# Designing a minibinder against ribonuclease VapC

The target is ribonuclease VapC from Gammaproteobacteria.

Target sequence: MGYVKVTARVLFDTCVWIDFLRFPDGRAGDLLAEALEDDTALLCGAITTELLQGAKSSKENKQLDLIFSSIESLPCDESLWHEAGLVLQKLRQQGITVPLTDALIAVIAKKHHVDVVTLDKHFKYLPVKGWRNK

Starting binder: EKAQEIFQRYAEELFGNADAIRREGRRQGFHAFLELEVDFIDELEADLGDLDRAERRAAARRIYKLFLAINRALRGGDSEELDLRLAAIMQ

A model of the two together, with the target as the first chain:
Amino acid sequence: MGYVKVTARVLFDTCVWIDFLRFPDGRAGDLLAEALEDDTALLCGAITTELLQGAKSSKENKQLDLIFSSIESLPCDESLWHEAGLVLQKLRQQGITVPLTDALIAVIAKKHHVDVVTLDKHFKYLPVKGWRNK
Amino acid sequence: EKAQEIFQRYAEELFGNADAIRREGRRQGFHAFLELEVDFIDELEADLGDLDRAERRAAARRIYKLFLAINRALRGGDSEELDLRLAAIMQ
């Protein structure tokens, strides 16, 4: 199984962050740990929003705020929102439905020339390259 | 300056607890780290007043990198690697 080099900047999908934060081990979480140590892990607004959506206490909010302060977040301007919409439209015309957040993550990663690490198989339909979990 | 002194005290606290972090495993150790960091940030703001956003972000980032370096070195069982990573982060 291939994995991202430590010097490459990588965008880790929400599911990888949740896996890392909630479970004792796993391949995707280990990749995140390595990227954090090498300062190559990235976030974006779609991911931080989903992480906050899942938080259940003010303590968890404080913890997430510290993570967000420590990790670079890639911006998503209006042109990327528009591009995500066109990606979703094209996929729907092909009978494929993927979440809005997956489309956003894919177009952000493409714009910034970074790979995505995810457990979500929907990414095989998206215009992005990188490691995917089966 | 004052923020640097507080960072040094926190780094010493993390290093002094390295054995407990090792026993927790990487992910449970991360949860313990986050609890400690929240408490420390609360103390930092009580001692210094409001930090500007850049100062707060810089402190959080240094502490986070330190924790991950400790966790990675302890998982590998290599105290010499831990020392080298700590020196690099403290630069």

The structures and binding effects below, however believable, are computed rather than measured.

## The charged contacts of binder helices 2 and 3

Trial 1. In binder helix 2, D42 forms a salt bridge with target K62. What does D42->F do?

Prediction: Affinity falls, so the starting design remains the template, the best design so far. The variant cannot be placed reliably on the target, but a phenyl ring plausibly leaves the lysine without a polar partner.

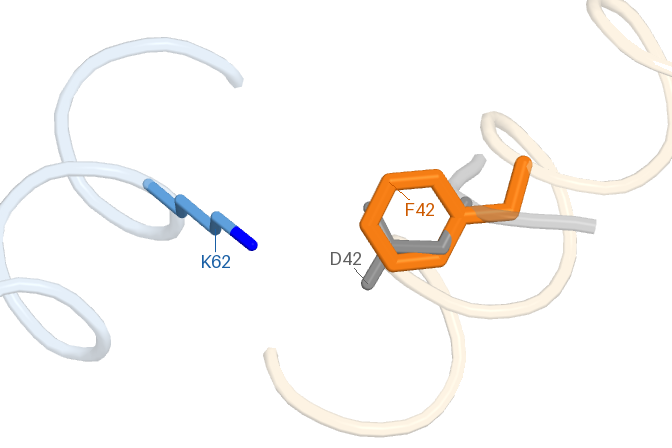
D42->F near target K62, overlaid on the earlier pose, with the old side chain gray, the new one orange and target residues blue. Each close-up shows one of several predicted models, with close polar atoms joined by dashes; only those that persist from model to model count as bonds in the text.

Trial 2. Binder L68, in helix 3, rests against target E37. How does L68->K fare?

Prediction: Affinity rises sharply, and K68 joins the template. The lysine forms a salt bridge with target D39, suggesting that a positive charge suits this acidic patch. Elsewhere, binder Q28 gains a hydrogen bond to the backbone of target P24, while binder R61 loses one to that of target S70.

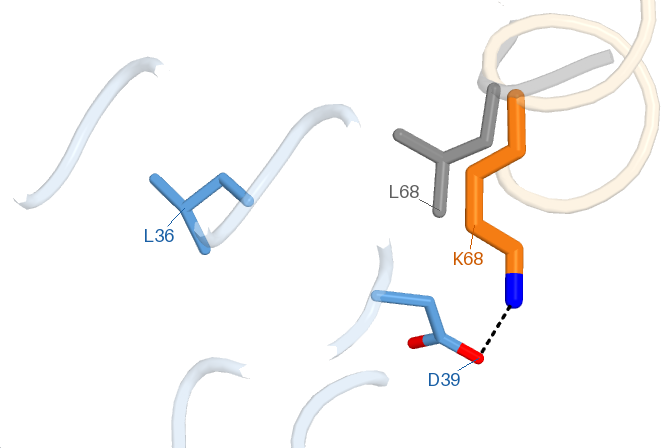
L68->K near target L36 and D39, with the old binder overlaid on the new pose.

Trial 3. Binder R26, in helix 2, touches target A33 and E34 and pairs with target E37. What follows from R26->M?

Prediction: Affinity holds steady, and the template stays. Methionine keeps only the contact with target A33, so the arginine's salt bridge seems to add little.

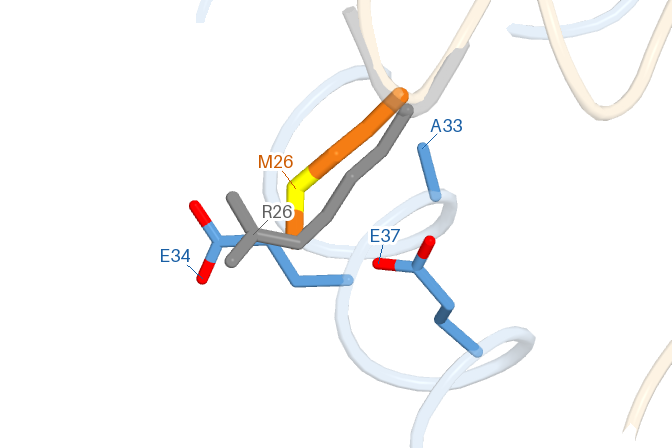
R26->M with target A33, E34 and E37.

Trial 4. Binder E35 in helix 2 grazes target K59 and Q63, and binder N71 in helix 3 meets target E37. What about E35->F + N71->Y?

Prediction: Affinity falls steeply, and the pair is dropped. No dependable binding arrangement emerges. Bulky rings may fit poorly against these polar surfaces, though neither mutation can be blamed individually.

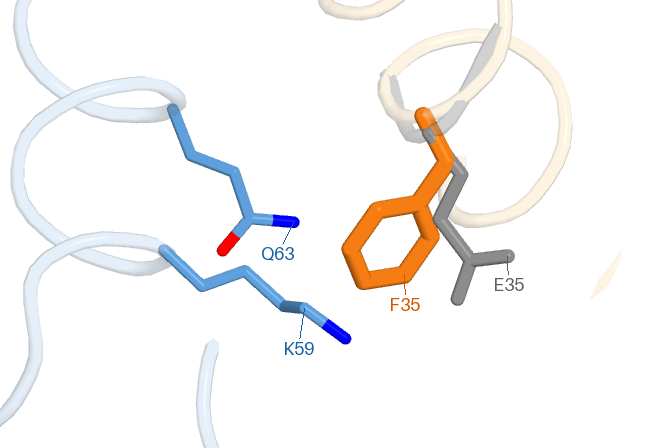
E35->F with target K59 and Q63.

## Around target L66, and a binder loop

Trial 5. The binder's own E37, in helix 2, lies against target L66. What happens with E37->Y?

Prediction: A large rise in affinity brings Y37 into the template. It still touches target L66, and a broad aromatic ring probably covers that leucine better than a carboxylate does. Binder F33 now also reaches that leucine and binder V38 meets target K59, while binder L34 and I41 leave target I67 and L66, respectively.

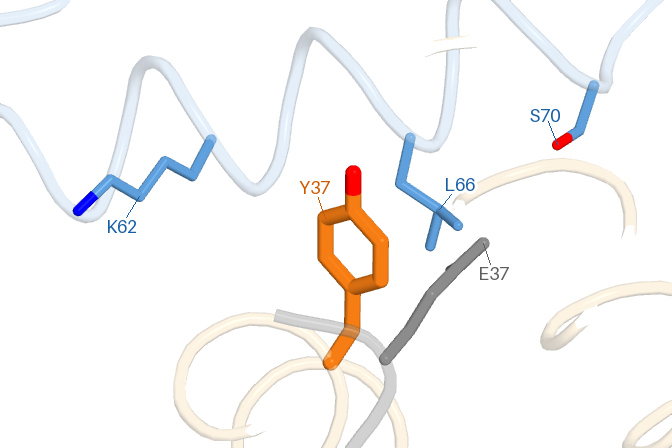
E37->Y with target K62, L66 and S70.

Trial 6. Binder A60 touches target L66 from helix 3. How does A60->L compare?

Prediction: Affinity falls, so alanine stays. Leucine reaches target D65, L66 and S69, but binder R26 loses target A33 and binder V38 loses target Q63. The added bulk may nudge the helices out of position.

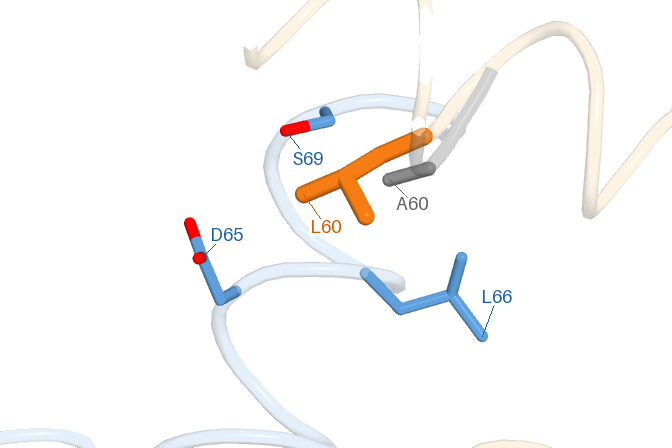
A60->L with target D65, L66 and S69.

Trial 7. Binder D52 sits in a loop without lasting target contact. What is the effect of D52->T?

Prediction: Affinity is essentially unchanged, as is the template. Threonine also stays clear of the target, which probably explains the result.

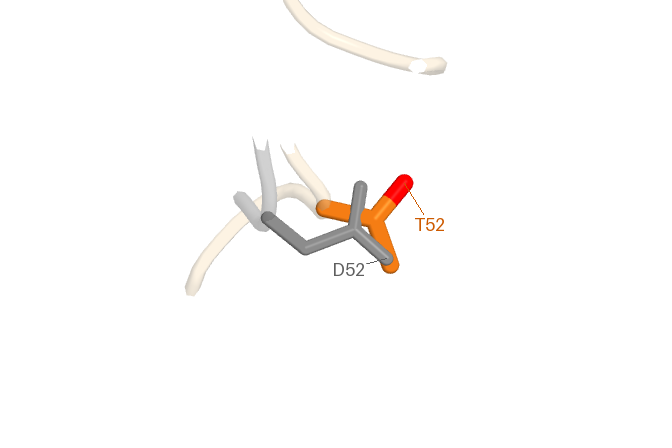
D52->T, with no target residue close enough to draw.

## The target's loops and their neighbors

Trial 8. In helix 2, binder H31 hydrogen-bonds to the backbone of target F20, and binder F33 leans on target L66. What does H31->Q + F33->M bring?

Prediction: Affinity stays about level, and neither mutation is kept. Glutamine bonds to the backbone of target F20 and F23, and methionine still covers target L66. Binder R27 loses its bond to the backbone of target D25, so gains and losses may cancel.

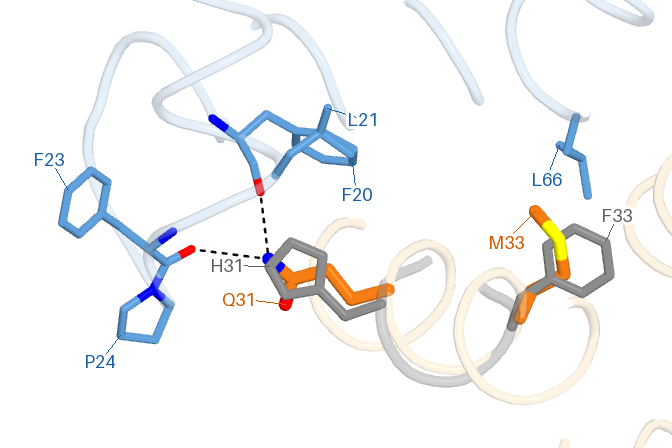
H31->Q + F33->M with target F20, L21, F23, P24 and L66.

Trial 9. Binder K68 pairs with target D39. What comes of K68->R?

Prediction: There is no real change in affinity, and lysine remains. Arginine makes the same salt bridge, suggesting that charge matters more here than exact shape.

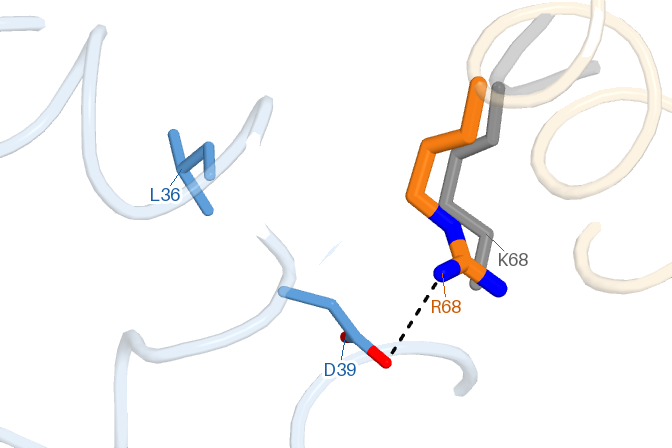
K68->R with target L36 and D39.

Trial 10. Binder Q28, in helix 2, hydrogen-bonds to the backbone of target loop residue P24. How does Q28->Y do?

Prediction: Affinity falls sharply, and glutamine stays. Tyrosine loses that bond and only brushes target E37. Binder R26 leaves target A33, E34 and E37, while binder R27 pairs with target D38, suggesting that the binder slips into a less favorable position.

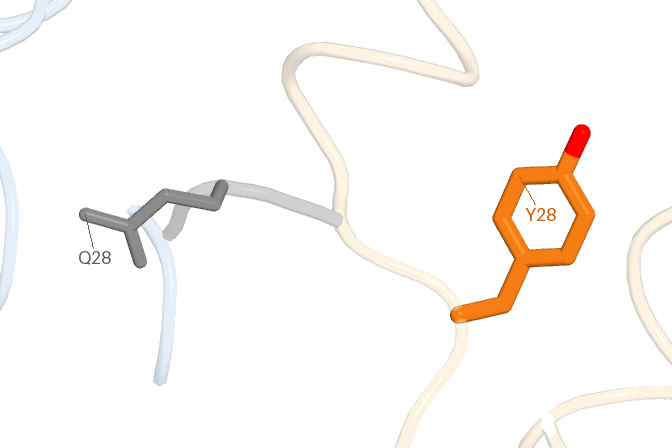
Q28->Y, with the old binder overlaid on the new pose and no target residue close enough to draw.

## The target L66 patch and P24 loop

Trial 11. Binder Y37 covers target L66. What happens with Y37->H?

Prediction: The fall in affinity is large, so the template keeps tyrosine. Histidine still touches target L66 and adds a hydrogen bond to the backbone of target K62. That bond apparently cannot make up for a smaller, more polar ring.

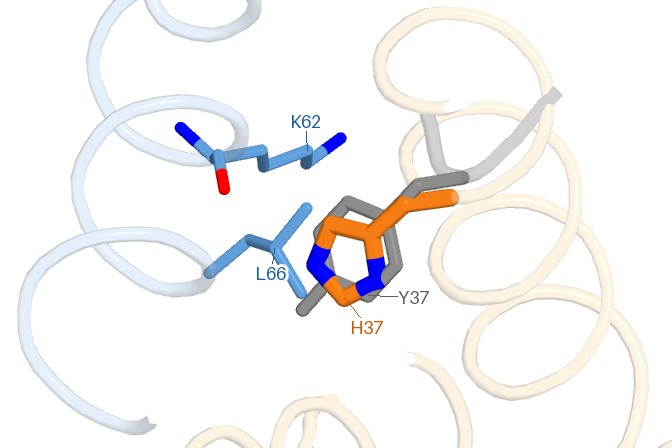
Y37->H with target K62 and L66.

Trial 12. Binder Q28 holds the backbone of target P24, and binder F33 contacts target L66. What about Q28->I + F33->M?

Prediction: Affinity falls far below the template's, and both mutations are discarded. Methionine retains its contact, but isoleucine merely skims target E37, and binder R27 loses its links to target D19 and D25. Q28->I is the likelier cause, since its side chain cannot hydrogen-bond and trial 8 tolerates M33, though neither mutation is tested alone.

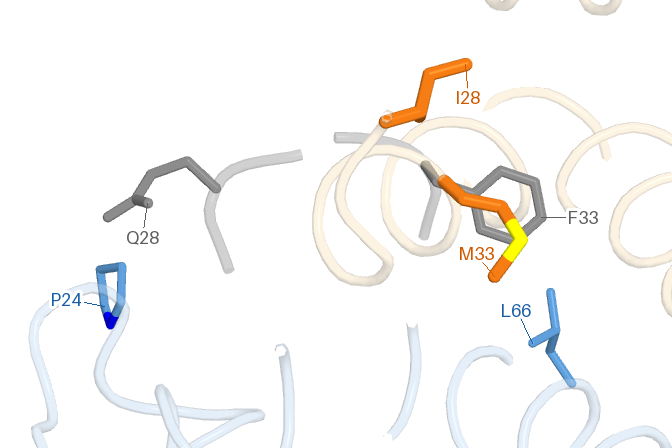
Q28->I + F33->M with target P24 and L66.

Trial 13. Binder A60 sits against target L66. What does A60->R do?

Prediction: Affinity falls steeply, and alanine is retained. Arginine touches target D65 and L66, while binder R56 loses its salt bridge to target D65. Together with the leucine result, this suggests that there is room only for a small side chain.

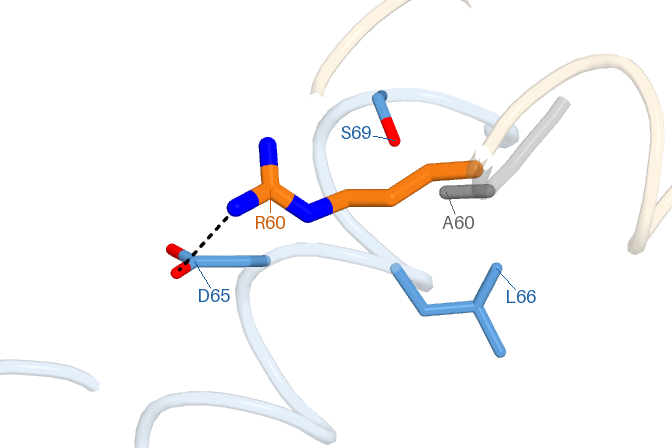
A60->R with target D65, L66 and S69.

Trial 14. With binder Y37 resting on target L66, how does Y37->I fare?

Prediction: A large fall in affinity leaves tyrosine in place. Isoleucine still meets target L66, but binder V38 loses target Q63 and binder R56 loses target D65. Hydrophobicity alone seems insufficient without tyrosine's reach and flat face.

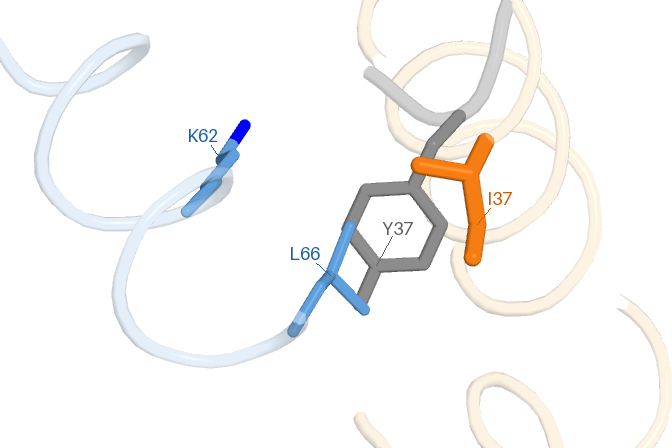
Y37->I with target K62 and L66.

## The interface rim and binder helices 1 to 4

Trial 15. Binder H31 bonds to the backbone of target F20, and binder R57 in helix 3 touches target S69. What follows from H31->L + R57->Q?

Prediction: Affinity hardly moves, and the template stands. Leucine settles against target L21 and glutamine keeps the contact with target S69. Nonpolar contact may compensate for the histidine's lost hydrogen bond.

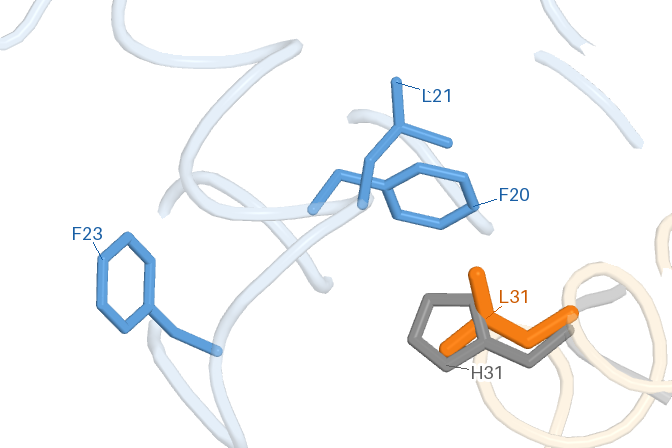
H31->L with target F20, L21 and F23.

Trial 16. Binder D42 pairs with target K62, and binder R75 in helix 3 with target E37 and D38. What is the effect of D42->N + R75->E?

Prediction: Affinity is about the same, and the pair is not adopted. Asparagine hydrogen-bonds to target K62, so a neutral polar partner may suffice. Glutamate puts a like charge near target E37, a cost perhaps offset by new contacts from binder K68 to target L36 and E37.

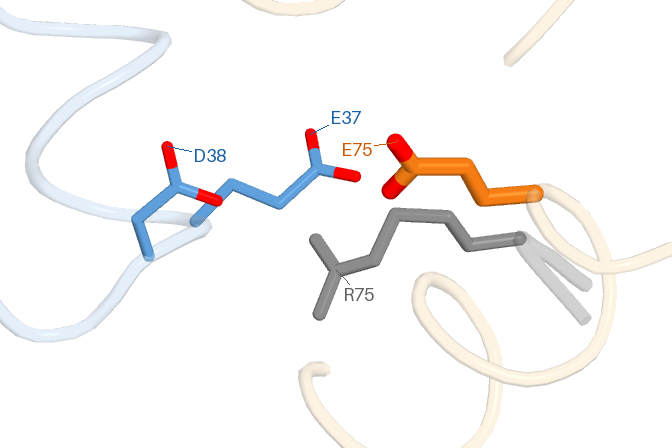
R75->E with target E37 and D38.

Trial 17. Binder R22 in helix 1 and R26 in helix 2 both form salt bridges with target E37, and R26 also touches target A33 and E34. What comes of R22->A + R26->L?

Prediction: Affinity rises, and both mutations enter the template. Alanine makes no lasting contact, while leucine nestles against target Y3, A33, E34 and E37. Binder K68 gains hydrogen bonds to the backbone of target L36 and E37, and binder N71 bonds to target E37. A closer fit may outweigh the lost salt bridges, but the credit belongs to the pair.

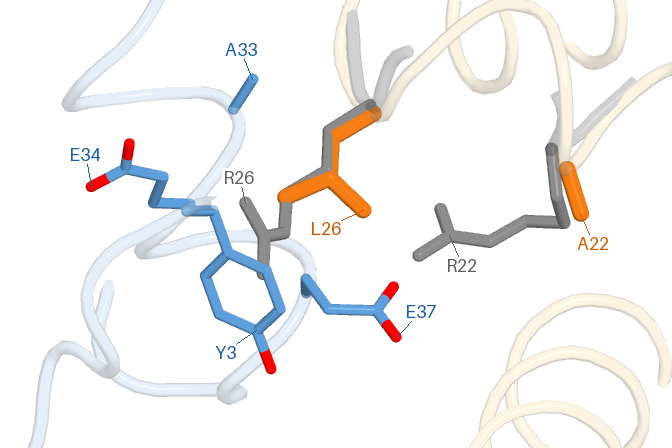
R22->A + R26->L with target Y3, A33, E34 and E37.

Trial 18. Binder A88, in helix 4, has no persistent target contact. How does A88->R compare?

Prediction: Affinity remains level, so alanine stays. Arginine finds no partner either, presumably because it lies outside the interface.

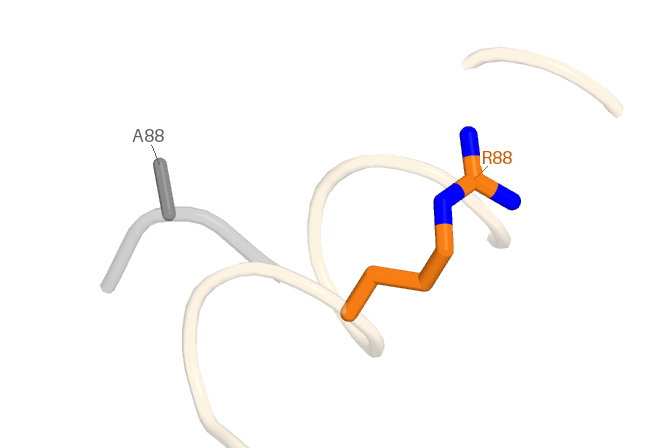
A88->R, with the old binder overlaid on the new pose and no target residue close enough to draw.

Trial 19. Neither binder I41 in helix 2 nor binder R85 in helix 4 consistently touches the target. What does I41->Y + R85->Y do?

Prediction: Affinity falls, and the template is kept. Binder Y41 reaches target K62, while binder Y85 finds no partner. Binder V38, R56 and R61 lose contacts with target Q63, D65 and S69, respectively. Crowding at position 41 is one possibility, but the two effects cannot be separated.

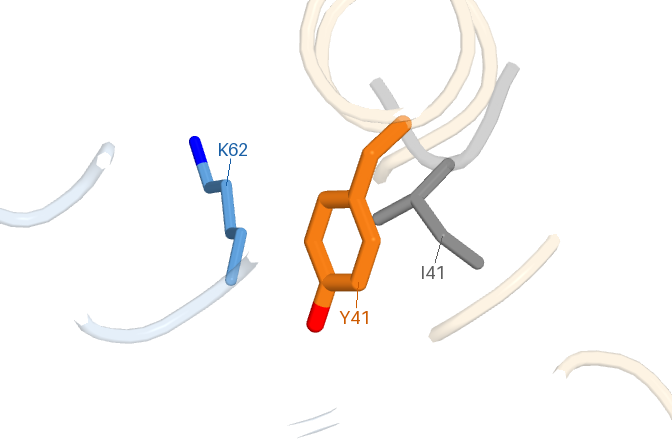
I41->Y with target K62.

## What the VapC surface wants

The best design comes from trial 17 and carries R22->A + R26->L + E37->Y + L68->K. Its predicted affinity is far above the starting binder's, and its interface is modelled with confidence.

Final binder: EKAQEIFQRYAEELFGNADAIAREGLRQGFHAFLELYVDFIDELEADLGDLDRAERRAAARRIYKLFKAINRALRGGDSEELDLRLAAIMQ

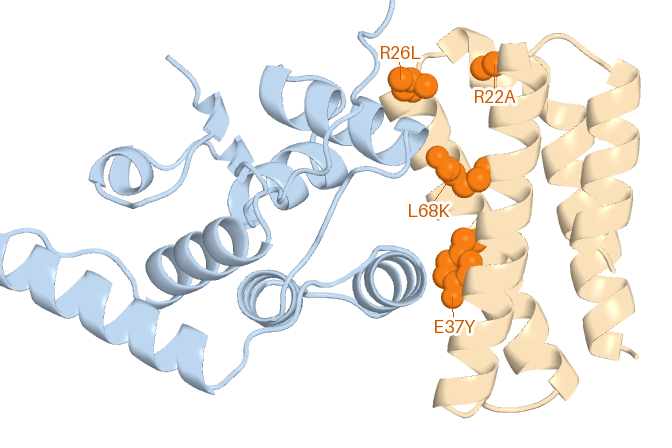
The final complex, with the target pale blue, the binder pale orange and side chains that differ from the start as orange spheres.

The predictions most clearly favor tyrosine at binder position 37, over target L66, and lysine or arginine at position 68, facing target D39. They also favor a hydrogen-bonding glutamine at binder position 28, beside R27, which grips target D19 and the nearby loop. Binder position 60 does best small, position 42 polar, and L26 helps in combination with A22. Binder F30, F33, L34, V38 and Y64 supply further packing in the model.

The predictions disfavor bulk at binder position 60, histidine or isoleucine at 37, tyrosine or isoleucine at 28, phenylalanine at 42, and the aromatic pairs at 35 and 71 or 41 and 85. Mutations away from the interface, at 52 and 88, make little predicted difference.